# Side-chain replacements in a minibinder against phosphoglycerate mutase

The target is 2,3-diphosphoglycerate-dependent phosphoglycerate mutase from Poaceae.

Target sequence: MSPPPASSQAENLAEVVVVRHGETSWNASRVIQGQMDPEPNETGRKQAVMVARRLSKEAKPAAVYSSDLKRAAETAQTIATACDVSNLVLDPALRERHMGDLHGVKFDDAFRIKPKAYKAFSSDDRNQEIPGGGESRNQLSERCVSYLNAIAVKHKAAAAAAEK

Starting binder: MLILVIVSDIRDFEPPPEDLSGPDPASLIVRALYRASEEMRRRGPRDLLPRYRGGELVERFSPDDR

Here is the predicted structure of the unmutated complex.
């Protein structure tokens, strides 16, 4: 397969690569993590190394962004190190949805064990918060969009400065 | 040329349509995260399992991706 034509249409373009964090023991046991902070397990660390090696053989990223939760931050650090990227930024705006009372509950049991929280989680109302301090879908989207816009501004300004 | 890496496991990111459209860098980044979130949802709860752990890149986006 021929390489993508990114270089032929790439003047001032940004490419965005979204990578999933390495596995945690809560993933392995199907437990809802939300903003709880388990670390990657041994499998997750191997996954991070594999992704980081693959990315290190491609064009070098200008920056790596991640949530500040350990599972994402450790994966991001592994990538940044392998790609020789010093610009690693951790921010809570990129955290997974706060899941409120669903935290620590097995995914398959949530409707039975925490029915009110599960009903809220499953609601079609985008403003419905999950009991126990959980976020609505709109709250999640608003903080993410706000932060992603700030990222875009930061790199637009950096690109302009580099050309002077 | 800028390449950004975002490490994420957000499954419920569904921004309003106006944030997904447009050729500007901000819209590109928003679309990238939305598409990654959509893929994670499409795979369902099993994306929280070892199969999800394959370490694959989720999405690559450029301004020409609409």

Every structure and binding effect here is a computer prediction, not a measurement.

## Trial 1: I10Y, E14Y, L48T, L57W

With the starting binder as the template, the design to beat, what do I10Y, E14Y, L48T and L57W do?

Result: Computed binding goes down sharply. In the template, I10 rests against target L94, R95 and L140, and E14 forms a salt bridge with target R126. Tyrosine may crowd the first site and cannot supply the charge at the second, but the variant has no reliable pose to check.

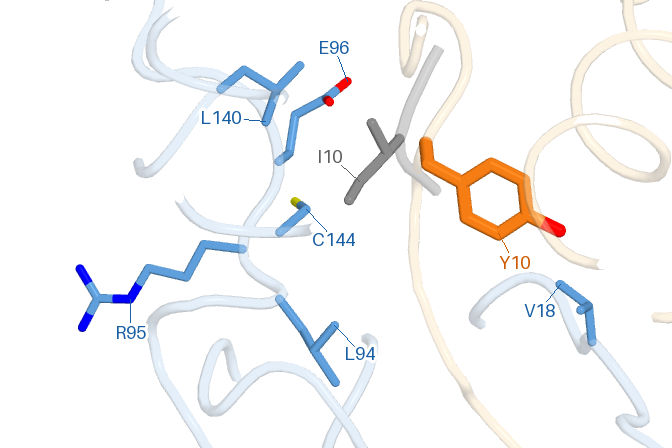
I10Y, with the old side chain gray, the new one orange, and target residues including L94, R95 and L140 blue. Throughout, dashed lines are the polar contacts of just the one model drawn; some don't hold up in repeat predictions, and the text doesn't count them.

## Trial 2: V7L, D12E, L28Q, D47Y

How does the binder fare with V7L, D12E, L28Q and D47Y?

Result: It comes out far behind in the prediction. The pose shifts, and D12E loses a salt bridge to target R97 despite keeping its charge. L28Q gives up nonpolar contact with target V16. New backbone hydrogen bonds, and binder Y47 reaching target Q47 and V51, apparently cannot compensate.

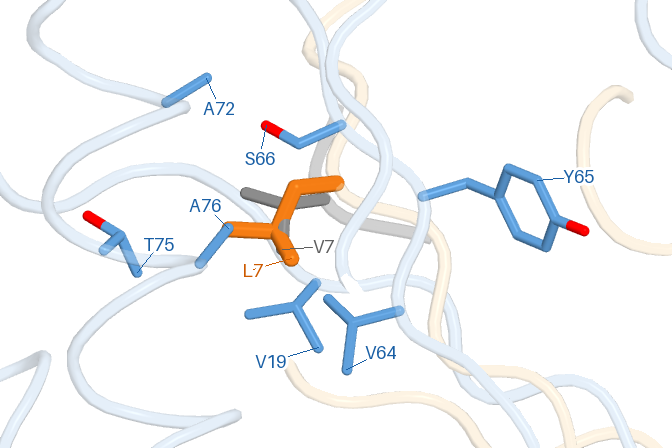
V7L among target V19, S66, T75 and A76.

## Trial 3: E14S, L33K

What follows from E14S and L33K?

Result: The variant is predicted to bind far worse, and cannot be placed with confidence. Serine cannot keep the salt bridge to target R126, while lysine brings a charge where binder L33 meets nonpolar target L148. Either could be responsible.

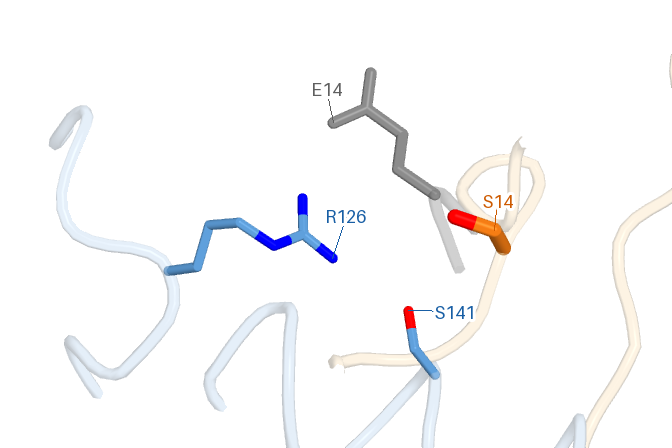
E14S, laid onto the earlier pose, beside target R126 and S141.

## Trial 4: I6Q, L49F

Where do I6Q and L49F take the design?

Result: Computed binding goes down. Binder I6, in the first strand, touches target V16 and L94 and pairs its backbone with target V17 and V19. Glutamine only grazes the target in a shifted pose, suggesting that a polar side chain unsettles this pairing, although binder F49 gains contact with target V19 and V51.

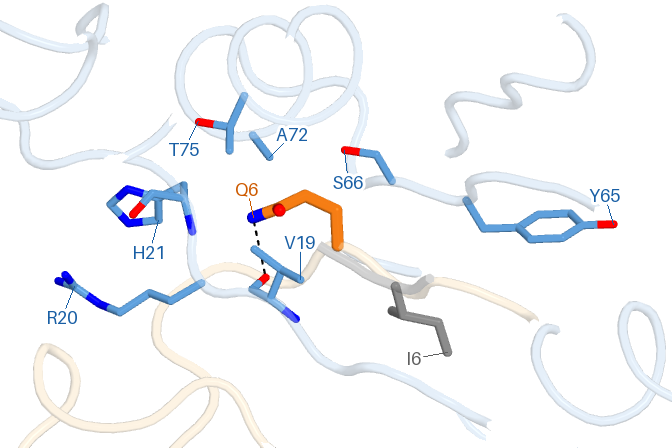
I6Q near target V19, R20, H21 and Y65.

## Trial 5: L2M, V5K

What about L2M and V5K, both in the first strand?

Result: Predicted binding is about level, and the template stays. Binder M2 still pairs with target E15, and binder K5 with target A63 and Y65. Lysine's long hydrocarbon stem may stand in for valine against target P61 and V64.

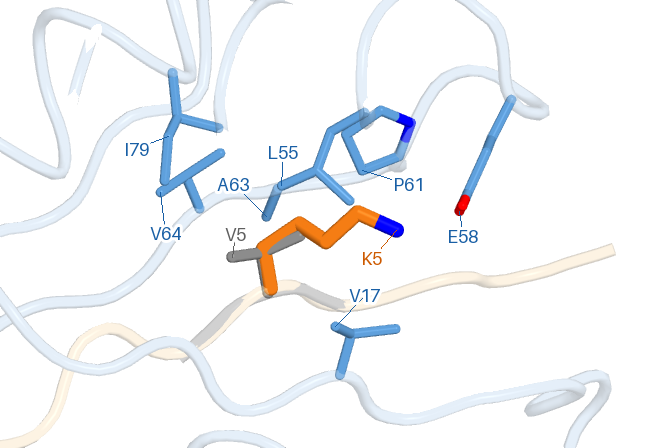
V5K beside target V17, L55, P61 and V64.

## Trial 6: I10N, V30L

How do I10N and V30L compare with the template?

Result: The variant is far less likely to bind, by the model, and no dependable pose emerges. V30L keeps a nonpolar residue where the binder meets target L148. I10N puts a polar amide in the site by target L94 and L140, making it the likelier, though unproven, cause.

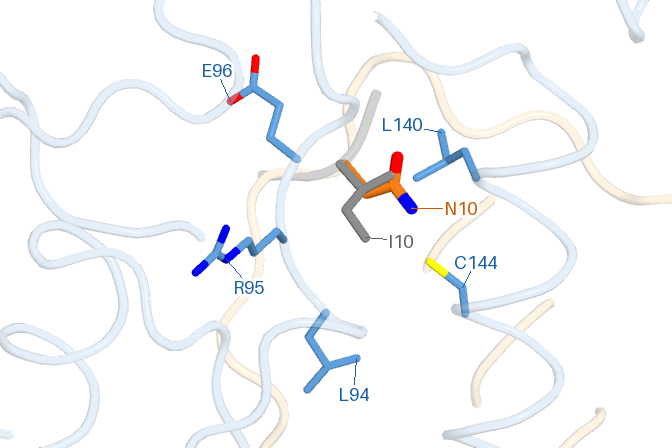
I10N with target L94, R95 and L140.

## Trial 7: I6L, Y52F, L57R, R60P

What happens with I6L, Y52F, L57R and R60P?

Result: This set is inferior by the computed score. Binder L6 keeps the strand pairing but trades target L94 for V18 and Y65. Binder F52 and R57 make little or no contact. Proline at binder position 60 gains a backbone hydrogen bond to target R54, yet may strain its own strand.

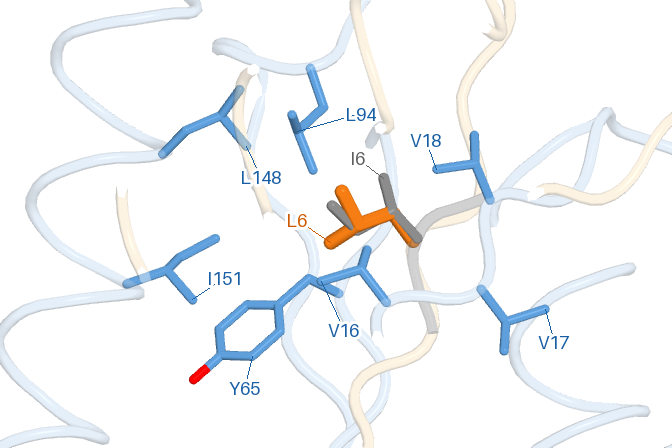
I6L among target V16, V18, Y65 and L94.

## Trial 8: L2P, P63E

What comes of adding one proline and removing another, with L2P and P63E?

Result: The prediction is essentially a tie, and neither replacement is kept. Binder P2 retains backbone pairing with target E15 while losing target L13 and H155, so this strand end seems tolerant. Binder position 63 makes no lasting contact before or after.

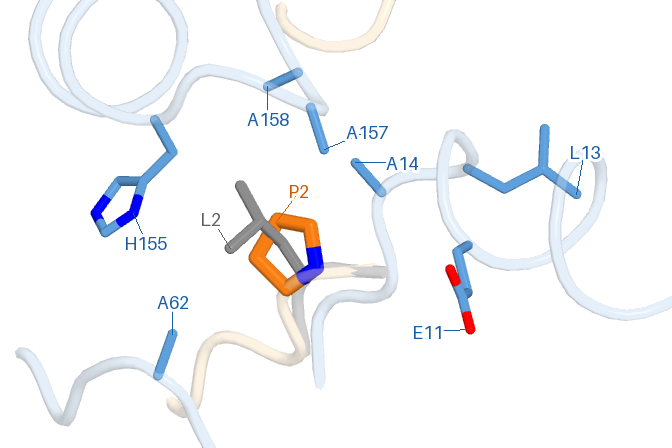
L2P near target L13, A14 and H155.

## Trial 9: V7L, L28Y

How does V7L do alongside L28Y?

Result: The pair comes out behind in the prediction. Binder L7 reaches target V19 and I79 but leaves H21, while L28Y exchanges target A14 and V16 for L13. Both V7L variants also lose the hydrogen bond from binder R11 to target E96, though both change position 28 too.

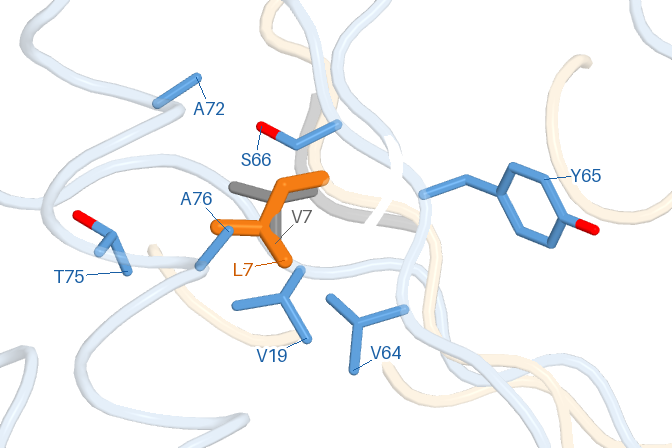
V7L beside target V19, A72, T75 and A76.

## Trial 10: I6L, I29E, R60D, D64R

What is the effect of I6L, I29E, R60D and D64R?

Result: Computed binding falls steeply, leaving the pose uncertain. Template I29 lies against target V16, L148 and A152, a nonpolar patch that would probably resist glutamate's charge. The other replacements may contribute, although template R60 and D64 have no regular target partners.

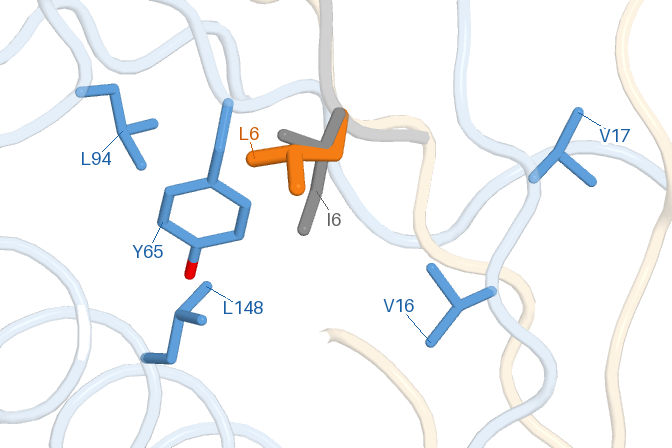
I6L with target V16, Y65, L94 and L148.

## Trial 11: M40E, P50F

Which way do M40E and P50F move the prediction?

Result: Computed binding goes up greatly, and this becomes the template. Binder E40 adds a salt bridge to target R20. Binder F50 pairs its backbone with target V18, plausibly because it has the amide hydrogen that proline lacks. The pose shifts, and binder L48, also in the second strand, pairs with target R20. Neither replacement is tested alone.

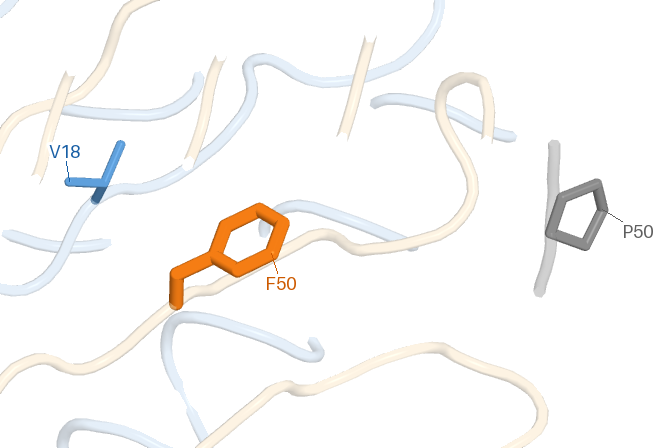
P50F beside target V18, with the old binder laid onto the new pose.

## Trial 12: I3V, V30Q, E40M, P63E

What if I3V, V30Q and P63E accompany the reversal E40M?

Result: The design is predicted to bind better and becomes the template. Binder Q30 keeps contact with target V145 and L148 while hydrogen bonding to N149, and binder E63 hydrogen bonds to target Q47. Binder V3 preserves its pairing with target A62. E40M gives up the salt bridge to target R20, which therefore seems dispensable. No single replacement can take the credit.

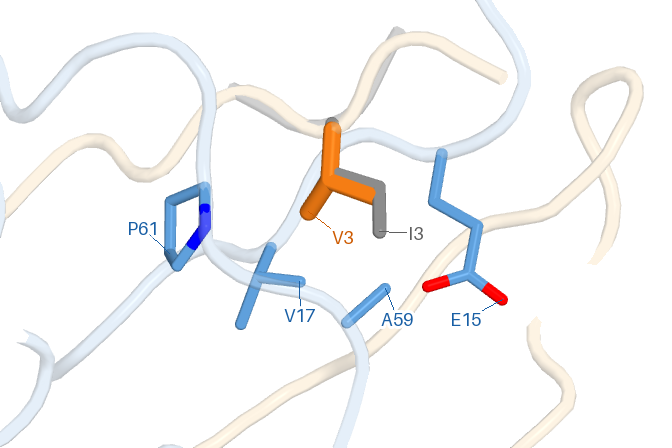
I3V near target E15, A59 and P61.

## Trial 13: P16Q, R51W

How does this template respond to P16Q and R51W?

Result: The variant is less likely to bind, by the model. Binder position 16 only brushes the target either way. R51W removes a positive charge near target R54 but reduces the salt bridge with target E15 to a hydrogen bond, perhaps the more important change.

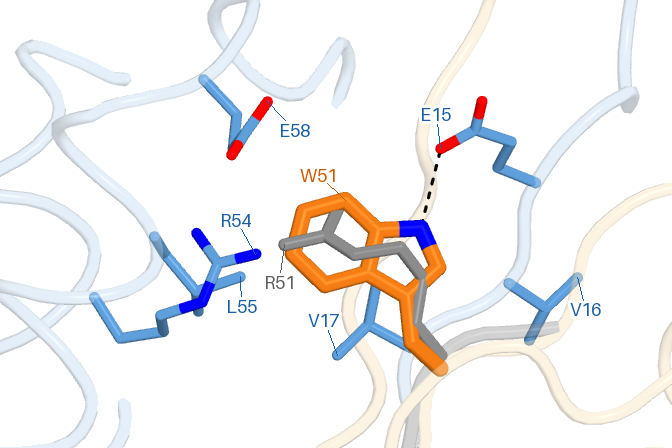
R51W among target E15, R54, L55 and E58.

## Trial 14: I6F, I10P, M40L, L49I

What do the nonpolar replacements I6F, I10P, M40L and L49I bring?

Result: They are far inferior by the computed score. Binder F6 gains contact with target V16, Y65, L148 and I151, but I10P abandons target L94, R95 and L140. M40L loses a backbone hydrogen bond to target R20, and L49I leaves target V17 and V19. Shape seems to matter as well as greasiness.

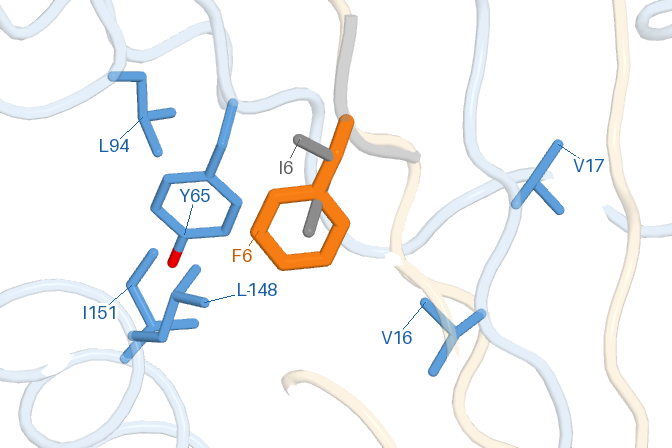
I6F among target V16, Y65, L148 and I151.

## Trial 15: E14Y, P25T, R51K, R53E

Where do E14Y, P25T, R51K and R53E leave the binder?

Result: It lands behind the template in the prediction. Binder K51 keeps a salt bridge to target E15, but R53E turns another into a likely repulsion. E14Y loses the charge pair with target R126, and P25T moves from target L13 to A152. The lost charge pairs are a plausible cause.

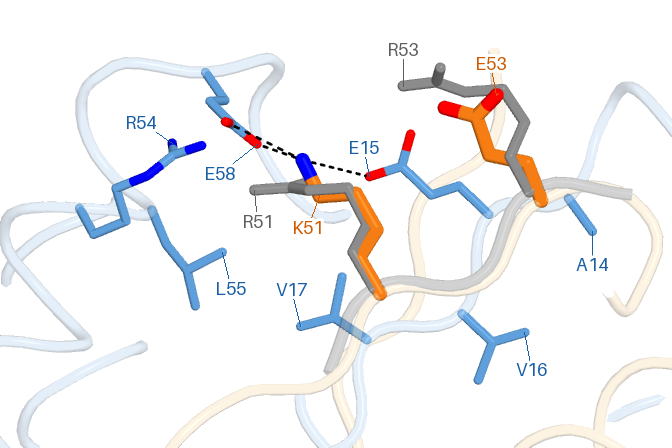
R51K and R53E near target E15, R54 and E58.

## Trial 16: F13T, L33F, L48Y, R51T

What does the model make of F13T, L33F, L48Y and R51T?

Result: Predicted binding is far worse. Binder F13 spreads over target S141, C144, V145 and L148, whereas the smaller threonine reaches only L140. L48Y loses backbone pairing with target R20, and R51T the salt bridge to target E15. These losses apparently outweigh the wider contacts of binder F33.

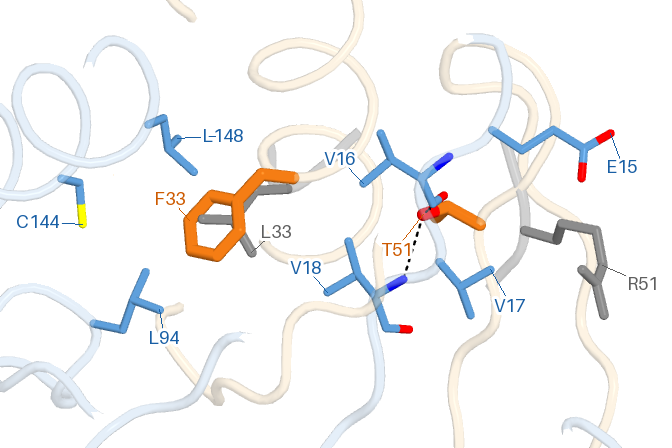
R51T and L33F with target E15, V18, C144 and L148.

## Trial 17: D12F, L48I

And how do D12F and L48I fare?

Result: Computed binding drops a long way. Binder F12 finds target E96, M99 and F121, while L48I keeps its pairing with target R20 but leaves Q47. Binder I10 also slips off target L140. These contacts do not readily explain so large a fall.

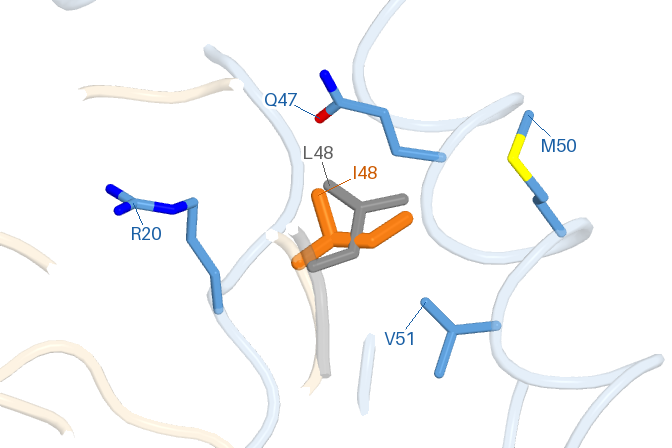
L48I beside target R20, Q47 and V51.

## Trial 18: V3R, E63D

What changes with V3R and E63D?

Result: The variant is predicted to bind worse. Binder R3 gains salt bridges to target E15 and E58, and binder D63 still meets target Q47 and M50. However, binder V7 and S8 lose contacts with target H21, and binder D9 its hydrogen bond to target S67. The local gain may come at the expense of the strand's other end.

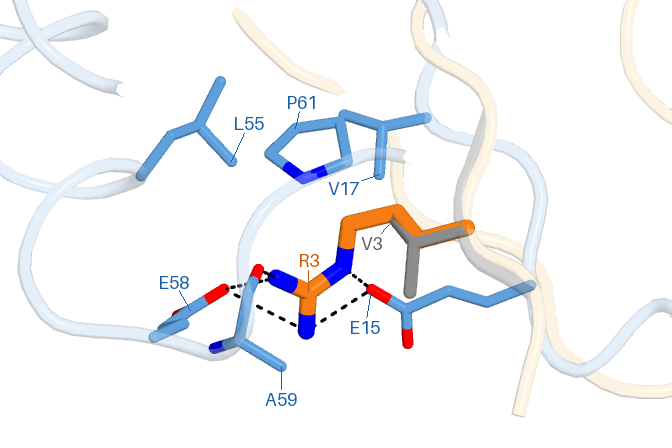
V3R near target E15, E58, A59 and P61.

## What this target wants from a binder

The best design overall comes from trial 12 and carries I3V, V30Q, P50F and P63E. It is predicted to bind far better than the start, with a confidently modelled interface.

Final binder: MLVLVIVSDIRDFEPPPEDLSGPDPASLIQRALYRASEEMRRRGPRDLLFRYRGGELVERFSEDDR

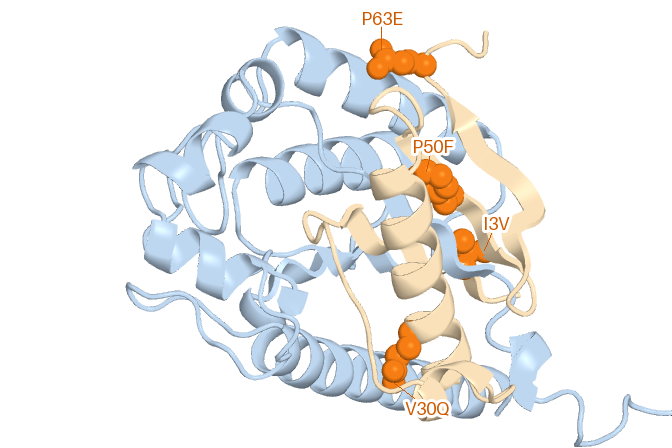
The final complex, with the target pale blue, the binder pale orange and side chains that differ from the start as orange spheres.

The predictions favor backbone pairing along two binder strands. Residues 2 to 8 run between target N12 to H21 and A62 to Y65, while binder L48, F50 and Y52 pair with target R20, V18 and V16. The preferred binder has isoleucine at 6, valine at 7, leucine at 48 and no proline at 50. Positions 2 and 5 appear more forgiving.

Nonpolar side chains are favored at binder I10, against target L94 and L140, and at binder F13, I29 and L33, around target L148. Polar groups fit where they have partners: binder E14 with target R126, binder R51 and R53 with target E15, binder Q30 with target N149, and binder E63 with target Q47.

The predictions disfavor charges facing target L148, replacements that disturb binder I10 or F13, and the loss of charge pairs with target E15 or R126, though each lesson is inferred from combined replacements. They also caution against judging a replacement by its new contacts alone, since others may be lost elsewhere.